Mutating a minibinder against a bacterial ASCH domain-containing protein

The target was a bacterial ASCH domain-containing protein, or possibly one domain of it.

Target sequence: MVAYNFKKQFVPLIEAGLKRQTIRAPRKRHTKPGEAIQLYTGMRTRACRKLVNPDPICISVEPLLMNDELGIKLDDRWLSQNALETLAVADGFSDWESCSRFFETVHGLPFQGVLIKWEPQEDNQ

Starting binder sequence: QRFEDMSEAEQQRAIDRLARRAAQGEGSREMIRALISMARQIREQGGSERLYAAALRLLLELLEQQ

Structure prediction before any mutation:
Amino acid sequence: MVAYNFKKQFVPLIEAGLKRQTIRAPRKRHTKPGEAIQLYTGMRTRACRKLVNPDPICISVEPLLMNDELGIKLDDRWLSQNALETLAVADGFSDWESCSRFFETVHGLPFQGVLIKWEPQEDNQ
Amino acid sequence: QRFEDMSEAEQQRAIDRLARRAAQGEGSREMIRALISMARQIREQGGSERLYAAALRLLLELLEQQ
């Protein structure tokens, strides 16, 4: 089971089910479809807390390339401008420009990573 | 009148009122909660993608300022 940490900016969106994805840099192990994932804020601090209970299920992990001029490439195709803006909003940014600036500052562009999507699990209600 | 019972035009005007308050420098937790509720209701009702985008974009702008 893999855990992901989120900045305060994204916490209300994740808790409300308005953000159900994250873009991450490569690492030894990412989650995979069908696996439960843990979503936290404040990891490695006293403010650490889990954002979603029960743990949501990963539904996809897709290779992603981000380029400041070309946008985002998924599944061997570059997204249209409309799809690019939609993805930026789904990831928790007001538009593509805000999204690209965030990733440029944190990782640099061009950026290669993964797009991870999840869905909530229902309780026995 | 509840937001979910409003016409599309009335829902747009409600969002526009919050946008004007945000332009005047407001960014309260109540405004953020209202925008979250509006965005969820529009999505759940299968409402206008344009309305959803408007509410969500304003919400995201306010959260970026936190």

All structures and binding outcomes described here were computed rather than measured.

The first step was L60W in helix 3 of the binder, where the leucine lay against target L13, V89, G92, F93 and S94. The mutation was predicted to weaken binding greatly, so the starting design remained the template. The variant could not be placed reliably on the target, probably because the indole was too large for the space.

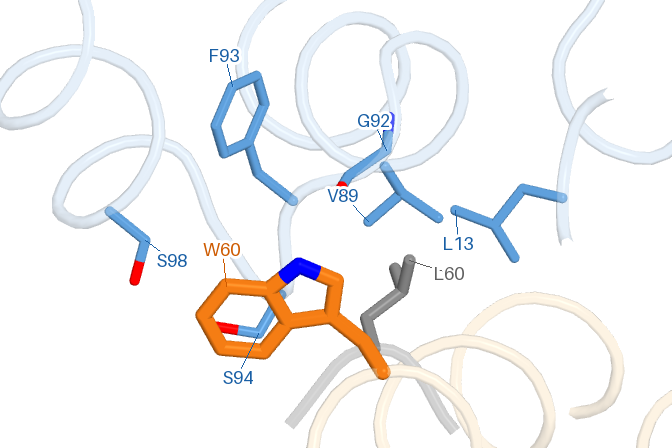
L60W, with the old side chain in gray, the new one in orange, and target L13, V89, G92, F93, S94 and S98 in blue. Throughout, dashed lines are the polar contacts of just the one model drawn; a bond that most other predictions lack is treated as absent in the text.

Next came R40Y in helix 2, at an arginine that rested on target A16 and L18. The modelled interface deteriorated sharply. The tyrosine only grazed those residues, suggesting that a rigid ring could not follow the surface as the flexible arginine had.

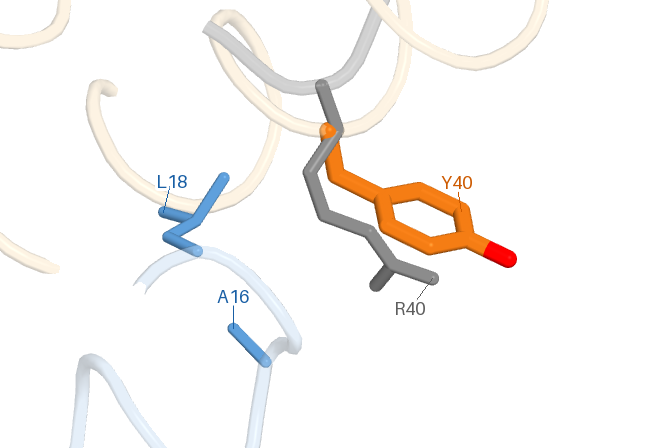
R40Y beside target A16 and L18.

L63I changed a helix 3 leucine in contact with target L13. It was predicted to be very harmful, and no convincing binding arrangement emerged. Both side chains are hydrophobic and equal in size, so the likely cause was shape, with isoleucine branching closer to the backbone.

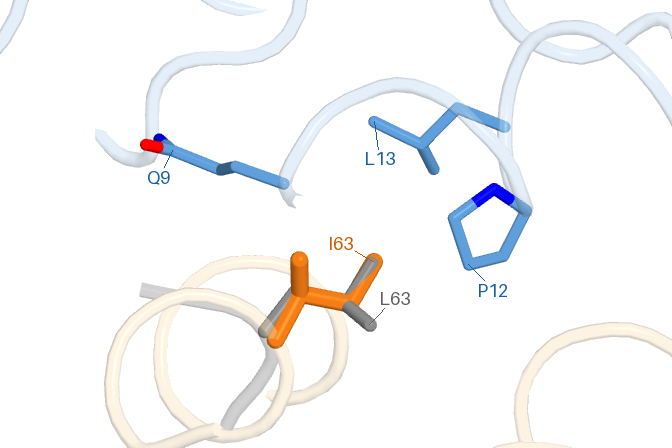
L63I laid onto the earlier design's pose, near target Q9, P12 and L13.

E64K reversed the charge of a helix 3 glutamate that hydrogen-bonded to the backbone and side chain of target S94. This was predicted to destabilize the complex substantially. The lysine kept only the side-chain bond. Binder R43 traded its backbone bond with target G17 for a salt bridge to target E119, binder R40 left target L18, and target V89 met binder A53 instead of L60. The binder seemed to have shifted, though no single contact explained the loss.

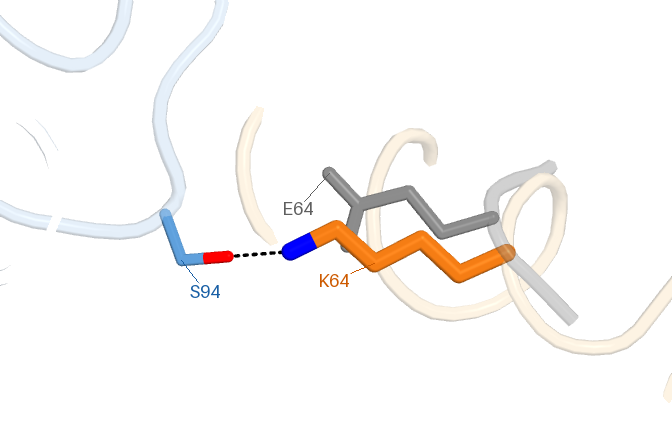
E64K near target S94, with the old binder laid onto the new pose.

R57E reversed another helix 3 charge, at an arginine that just brushed target S94. Binding was predicted to weaken severely, and the binder's position became uncertain. So faint a contact hardly accounted for this, but glutamate may have been unwelcome near a target segment carrying E85 and D95.

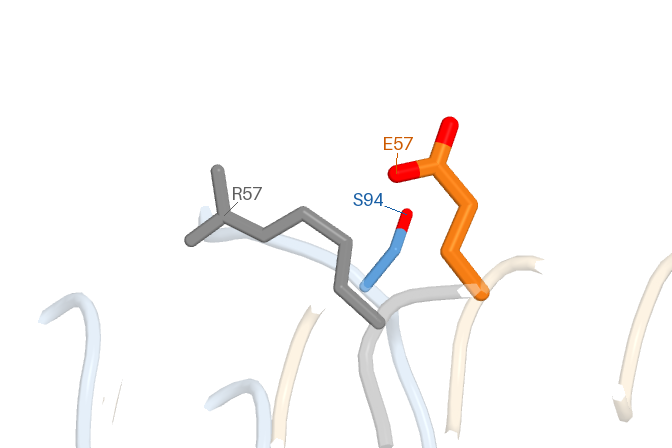
R57E beside target S94.

L60I returned to the leucine lying on target L13, V89, G92, F93 and S94. It was predicted to strengthen binding greatly, and this variant became the template. The isoleucine touched the same residues, while binder R43 exchanged its bond to target G17 for a salt bridge with target E119, and binder E64 lost its bonds to target S94. That bridge had also appeared with E64K, so a better fit of isoleucine to this largely nonpolar patch seemed the likelier explanation.

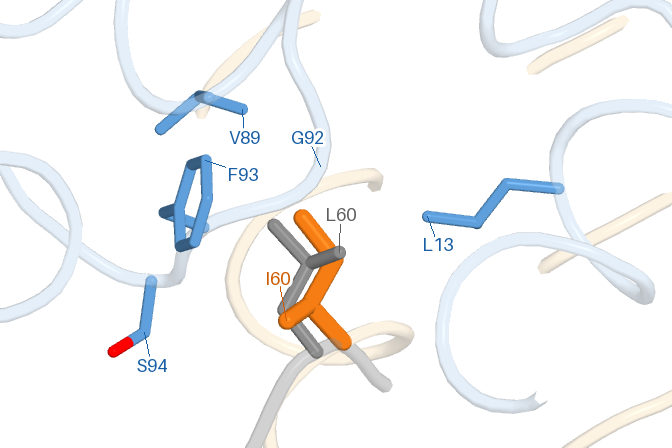
L60I among target L13, V89, G92, F93 and S94.

The next step paired R40Y with I60Y. In the new template, R40 leaned on target L18, and I60 covered the patch around target L13 and F93. The pair was predicted to be very harmful and gave no dependable model of the complex. Either ring could have been responsible, since aromatic residues had already fared badly at both positions.

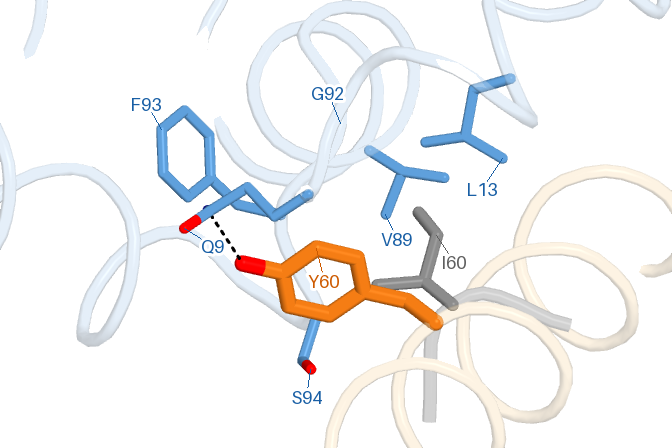
I60Y with target Q9, L13, V89, G92, F93 and S94.

A39F enlarged a helix 2 alanine that sat against target L18. The mutation was predicted to destabilize the complex severely. The binder found no settled position, plausibly because a phenyl ring in the space of a methyl group held helix 2 away from the target.

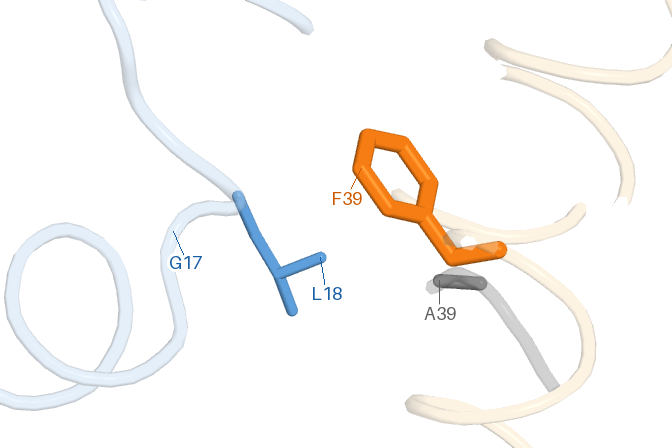
A39F beside target G17 and L18.

I60R replaced the isoleucine nestled among target L13, V89 and the G92 to S94 loop. It was predicted to weaken binding by a wide margin, and no contacts could be assigned with confidence. Burying a long, charged side chain on that patch would presumably cost much of its hydration for little return.

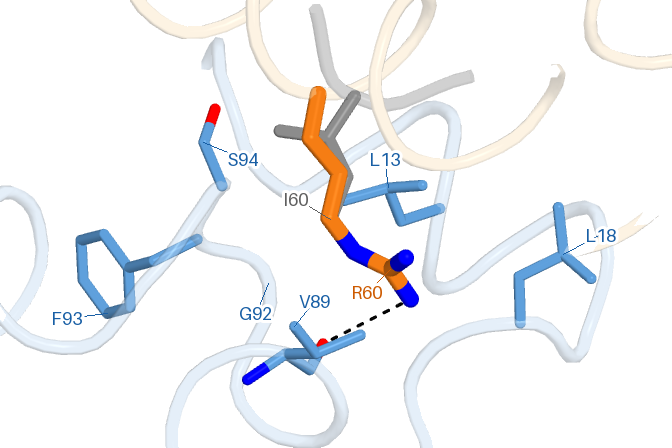
I60R with target L13, L18, V89, G92, F93 and S94.

I60W and E64I together altered that same isoleucine and the glutamate a turn away, which by now only skimmed target S94. The modelled interface deteriorated badly, leaving no trustworthy pose. This agreed with the earlier tryptophan result at position 60, although the share due to E64I could not be separated.

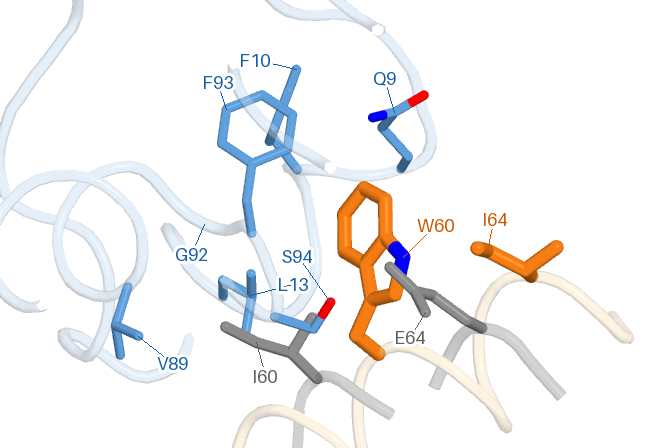
I60W and E64I with target residues including L13, V89, F93 and S94.

I36K and L59V changed a helix 2 residue touching target L18 and a helix 3 residue touching target L13. The combination was predicted to be highly harmful, and the binder had no clear placement. Putting a charge against one target leucine and shortening the partner of the other could each have spoiled hydrophobic packing.

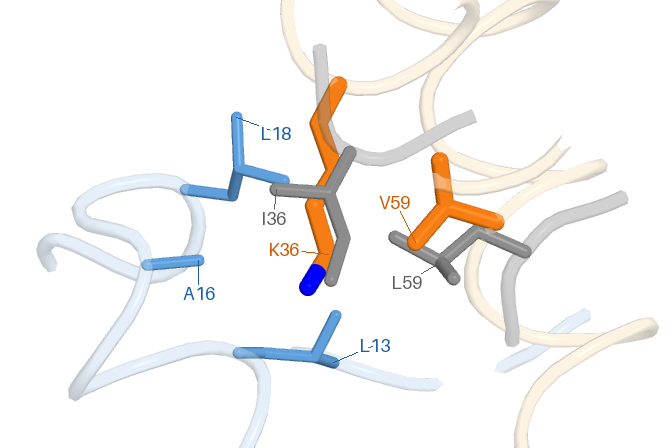
I36K and L59V near target L13, A16 and L18.

I60K came with E61D, changing both the isoleucine on the patch around target F93 and its neighbor, which scarcely reached target S94. The pair was predicted to destabilize the complex greatly, and the resulting pose was unreliable. Lysine probably posed the same problem as arginine, while aspartate, a poor helix former, may have added to it.

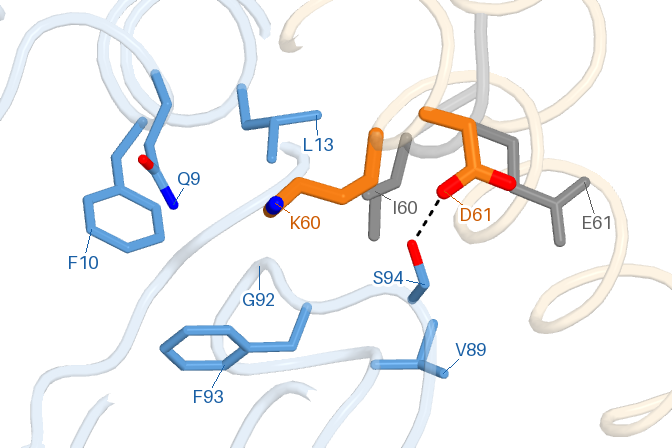
I60K and E61D with target residues including L13, V89, F93 and S94.

R57Q neutralized an arginine that, in this template, lay against target V89 and S94. It was predicted to weaken binding. The glutamine hydrogen-bonded to the backbone of target S94 but gave up V89. Binder R43 went from target E119 back to G17, binder E64 regained a bond to target S94, and binder Y52 lost its bond to the backbone of target L18. Apparently the new bonds did not make up for the arginine's reach or charge.

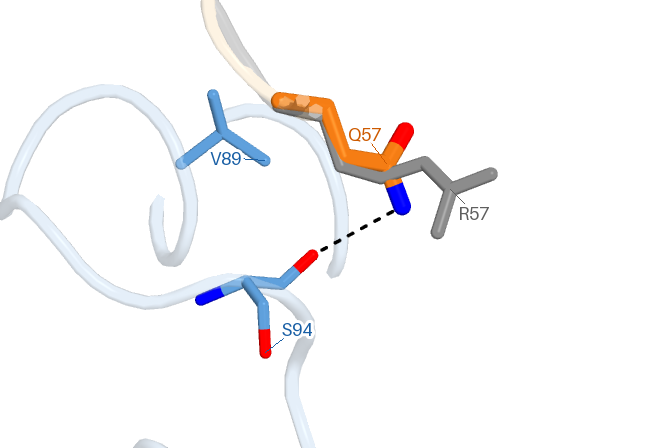
R57Q beside target V89 and S94.

R57E was then tried on the L60I template, replacing the same arginine on target V89 and S94. It was predicted to be harmful, though less drastically than in the starting design. The glutamate held on to target V89 alone, binder I36 lost target L18, and binder R43 left target R20 and E119 for the G17 backbone. Together with R57Q, this suggested a preference for a long, positive side chain here.

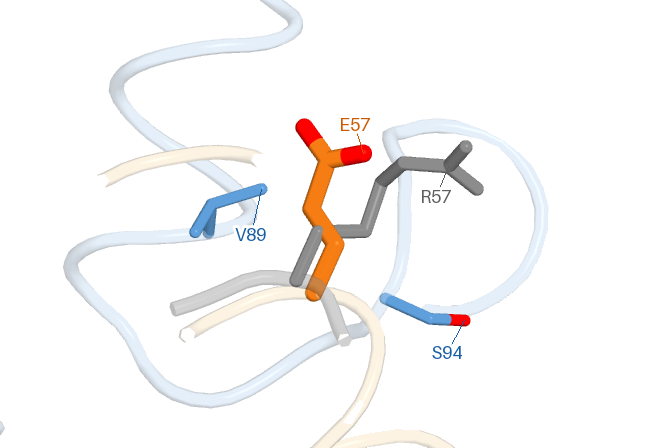
R57E beside target V89 and S94.

Y52R and L63V were made together in helix 3. The tyrosine lay against target L18 and hydrogen-bonded to its backbone, while the leucine touched target P12 and L13. Binding was predicted to weaken dramatically, with no well-defined complex. Valine branches near the backbone, as the isoleucine in L63I did, but losing the tyrosine could have mattered as much.

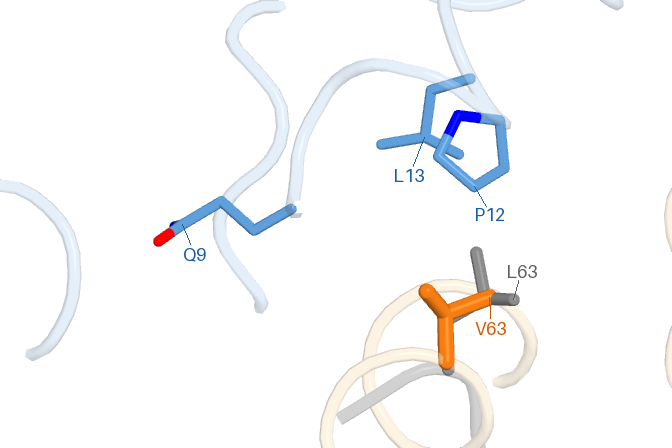
L63V near target Q9, P12 and L13.

E44R and A53T changed a helix 2 glutamate with no lasting target contact and a helix 3 alanine that only just reached target V89. The pair was predicted to stabilize the complex, and both mutations joined L60I in the template. The threonine now packed against target V89, whereas binder R44 still had no steady partner. Threonine may have filled a small gap, but a longer-range charge effect from R44 was also possible, and neither mutation was tested alone.

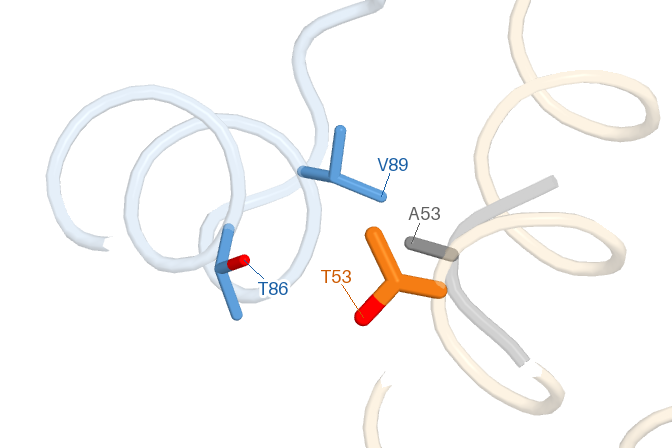
A53T near target T86 and V89.

R43M and L56A followed. The helix 2 arginine formed the salt bridge to target E119 while lying against the similarly charged target R20, and the helix 3 leucine touched target L18 and V89. The pair was predicted to be harmless but no better, so the template was kept. The methionine lay on target L18 and R20, the alanine hardly reached target V89, and binder I36 lost target L18. New packing and relief of repulsion may have offset the lost contacts.

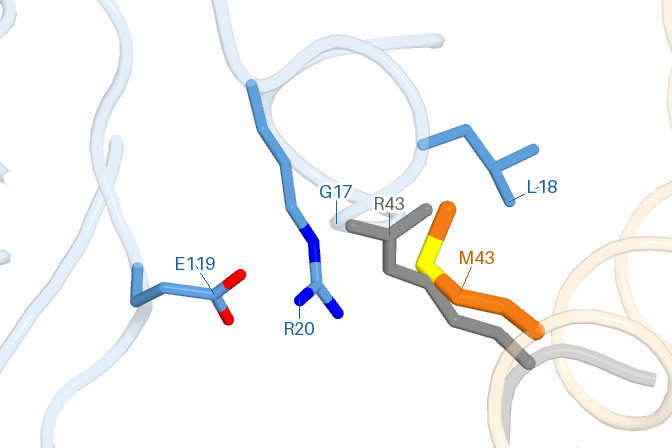
R43M among target G17, L18, R20 and E119.

E61R replaced the helix 3 glutamate in glancing contact with target S94. The modelled interface neither improved nor deteriorated appreciably, and the mutation was not carried forward. The arginine settled against target S94 while binder R57 lost a hydrogen bond to that residue's backbone, perhaps an even trade.

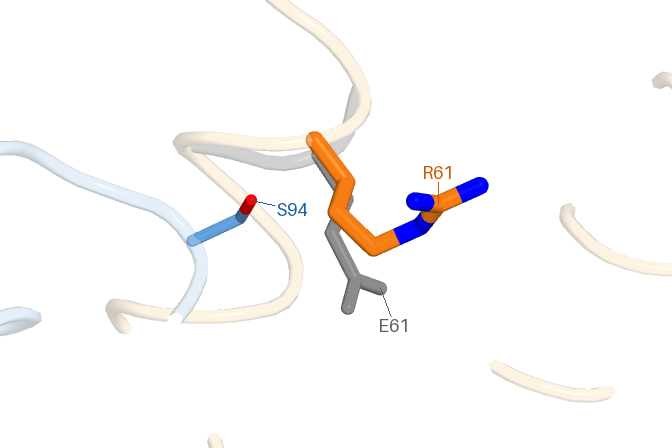
E61R beside target S94.

E10Q neutralized a helix 1 glutamate that had no persistent contact with the target. It was predicted to be harmless, without benefit, and the template stood. The glutamine also stayed clear of the target, which probably explained the lack of effect.

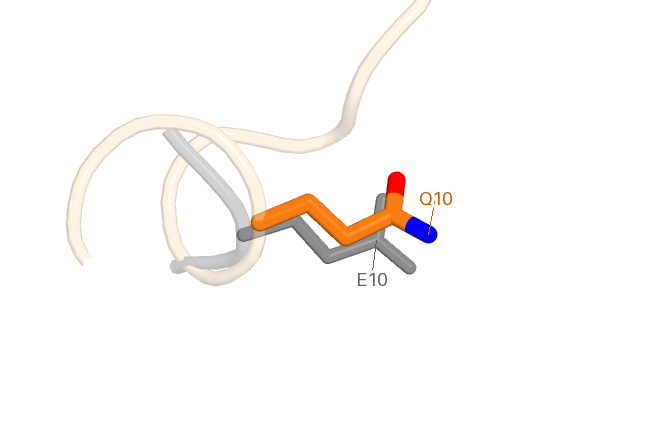
E10Q, with no target residue close enough to be drawn.

The best design overall carried E44R, A53T and L60I. Its interface was modelled with confidence, and it was predicted to bind far better than the starting design.

Final binder sequence: QRFEDMSEAEQQRAIDRLARRAAQGEGSREMIRALISMARQIRRQGGSERLYTAALRLLIELLEQQ

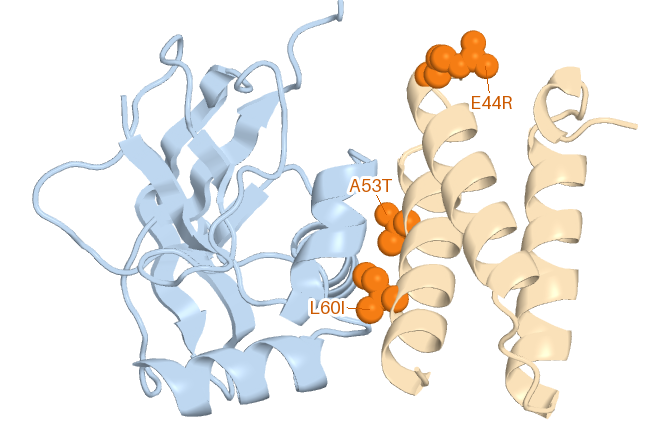
The whole final complex, with the target in pale blue, the binder in pale orange, and the side chains from E44R, A53T and L60I as orange spheres.

The predictions favored a binder that fitted closely over target L13, L18 and V89 with helices 2 and 3. At binder position 60, which also met the target's G92 to S94 loop, isoleucine was the best residue tried. Binder leucines 59 and 63 covered target L13. Target L18 was surrounded by the binder's hydrophobic I36, small A39 and flexible R40, and by Y52, which also bonded to its backbone. Positions 36, 52 and 59 were changed only in pairs, so their individual needs were less certain.

Near target V89 and S94, the predictions favored arginine at binder position 57, and threonine at 53 in company with arginine at 44. Binder positions 10 and 61 tolerated the mutations tried, as did 43 and 56 when changed together. The changes to avoid, by these predictions, were aromatic rings at 39, 40 or 60, a positive charge at 60, branching near the backbone at 63, lysine at 64, and glutamine or glutamate at 57.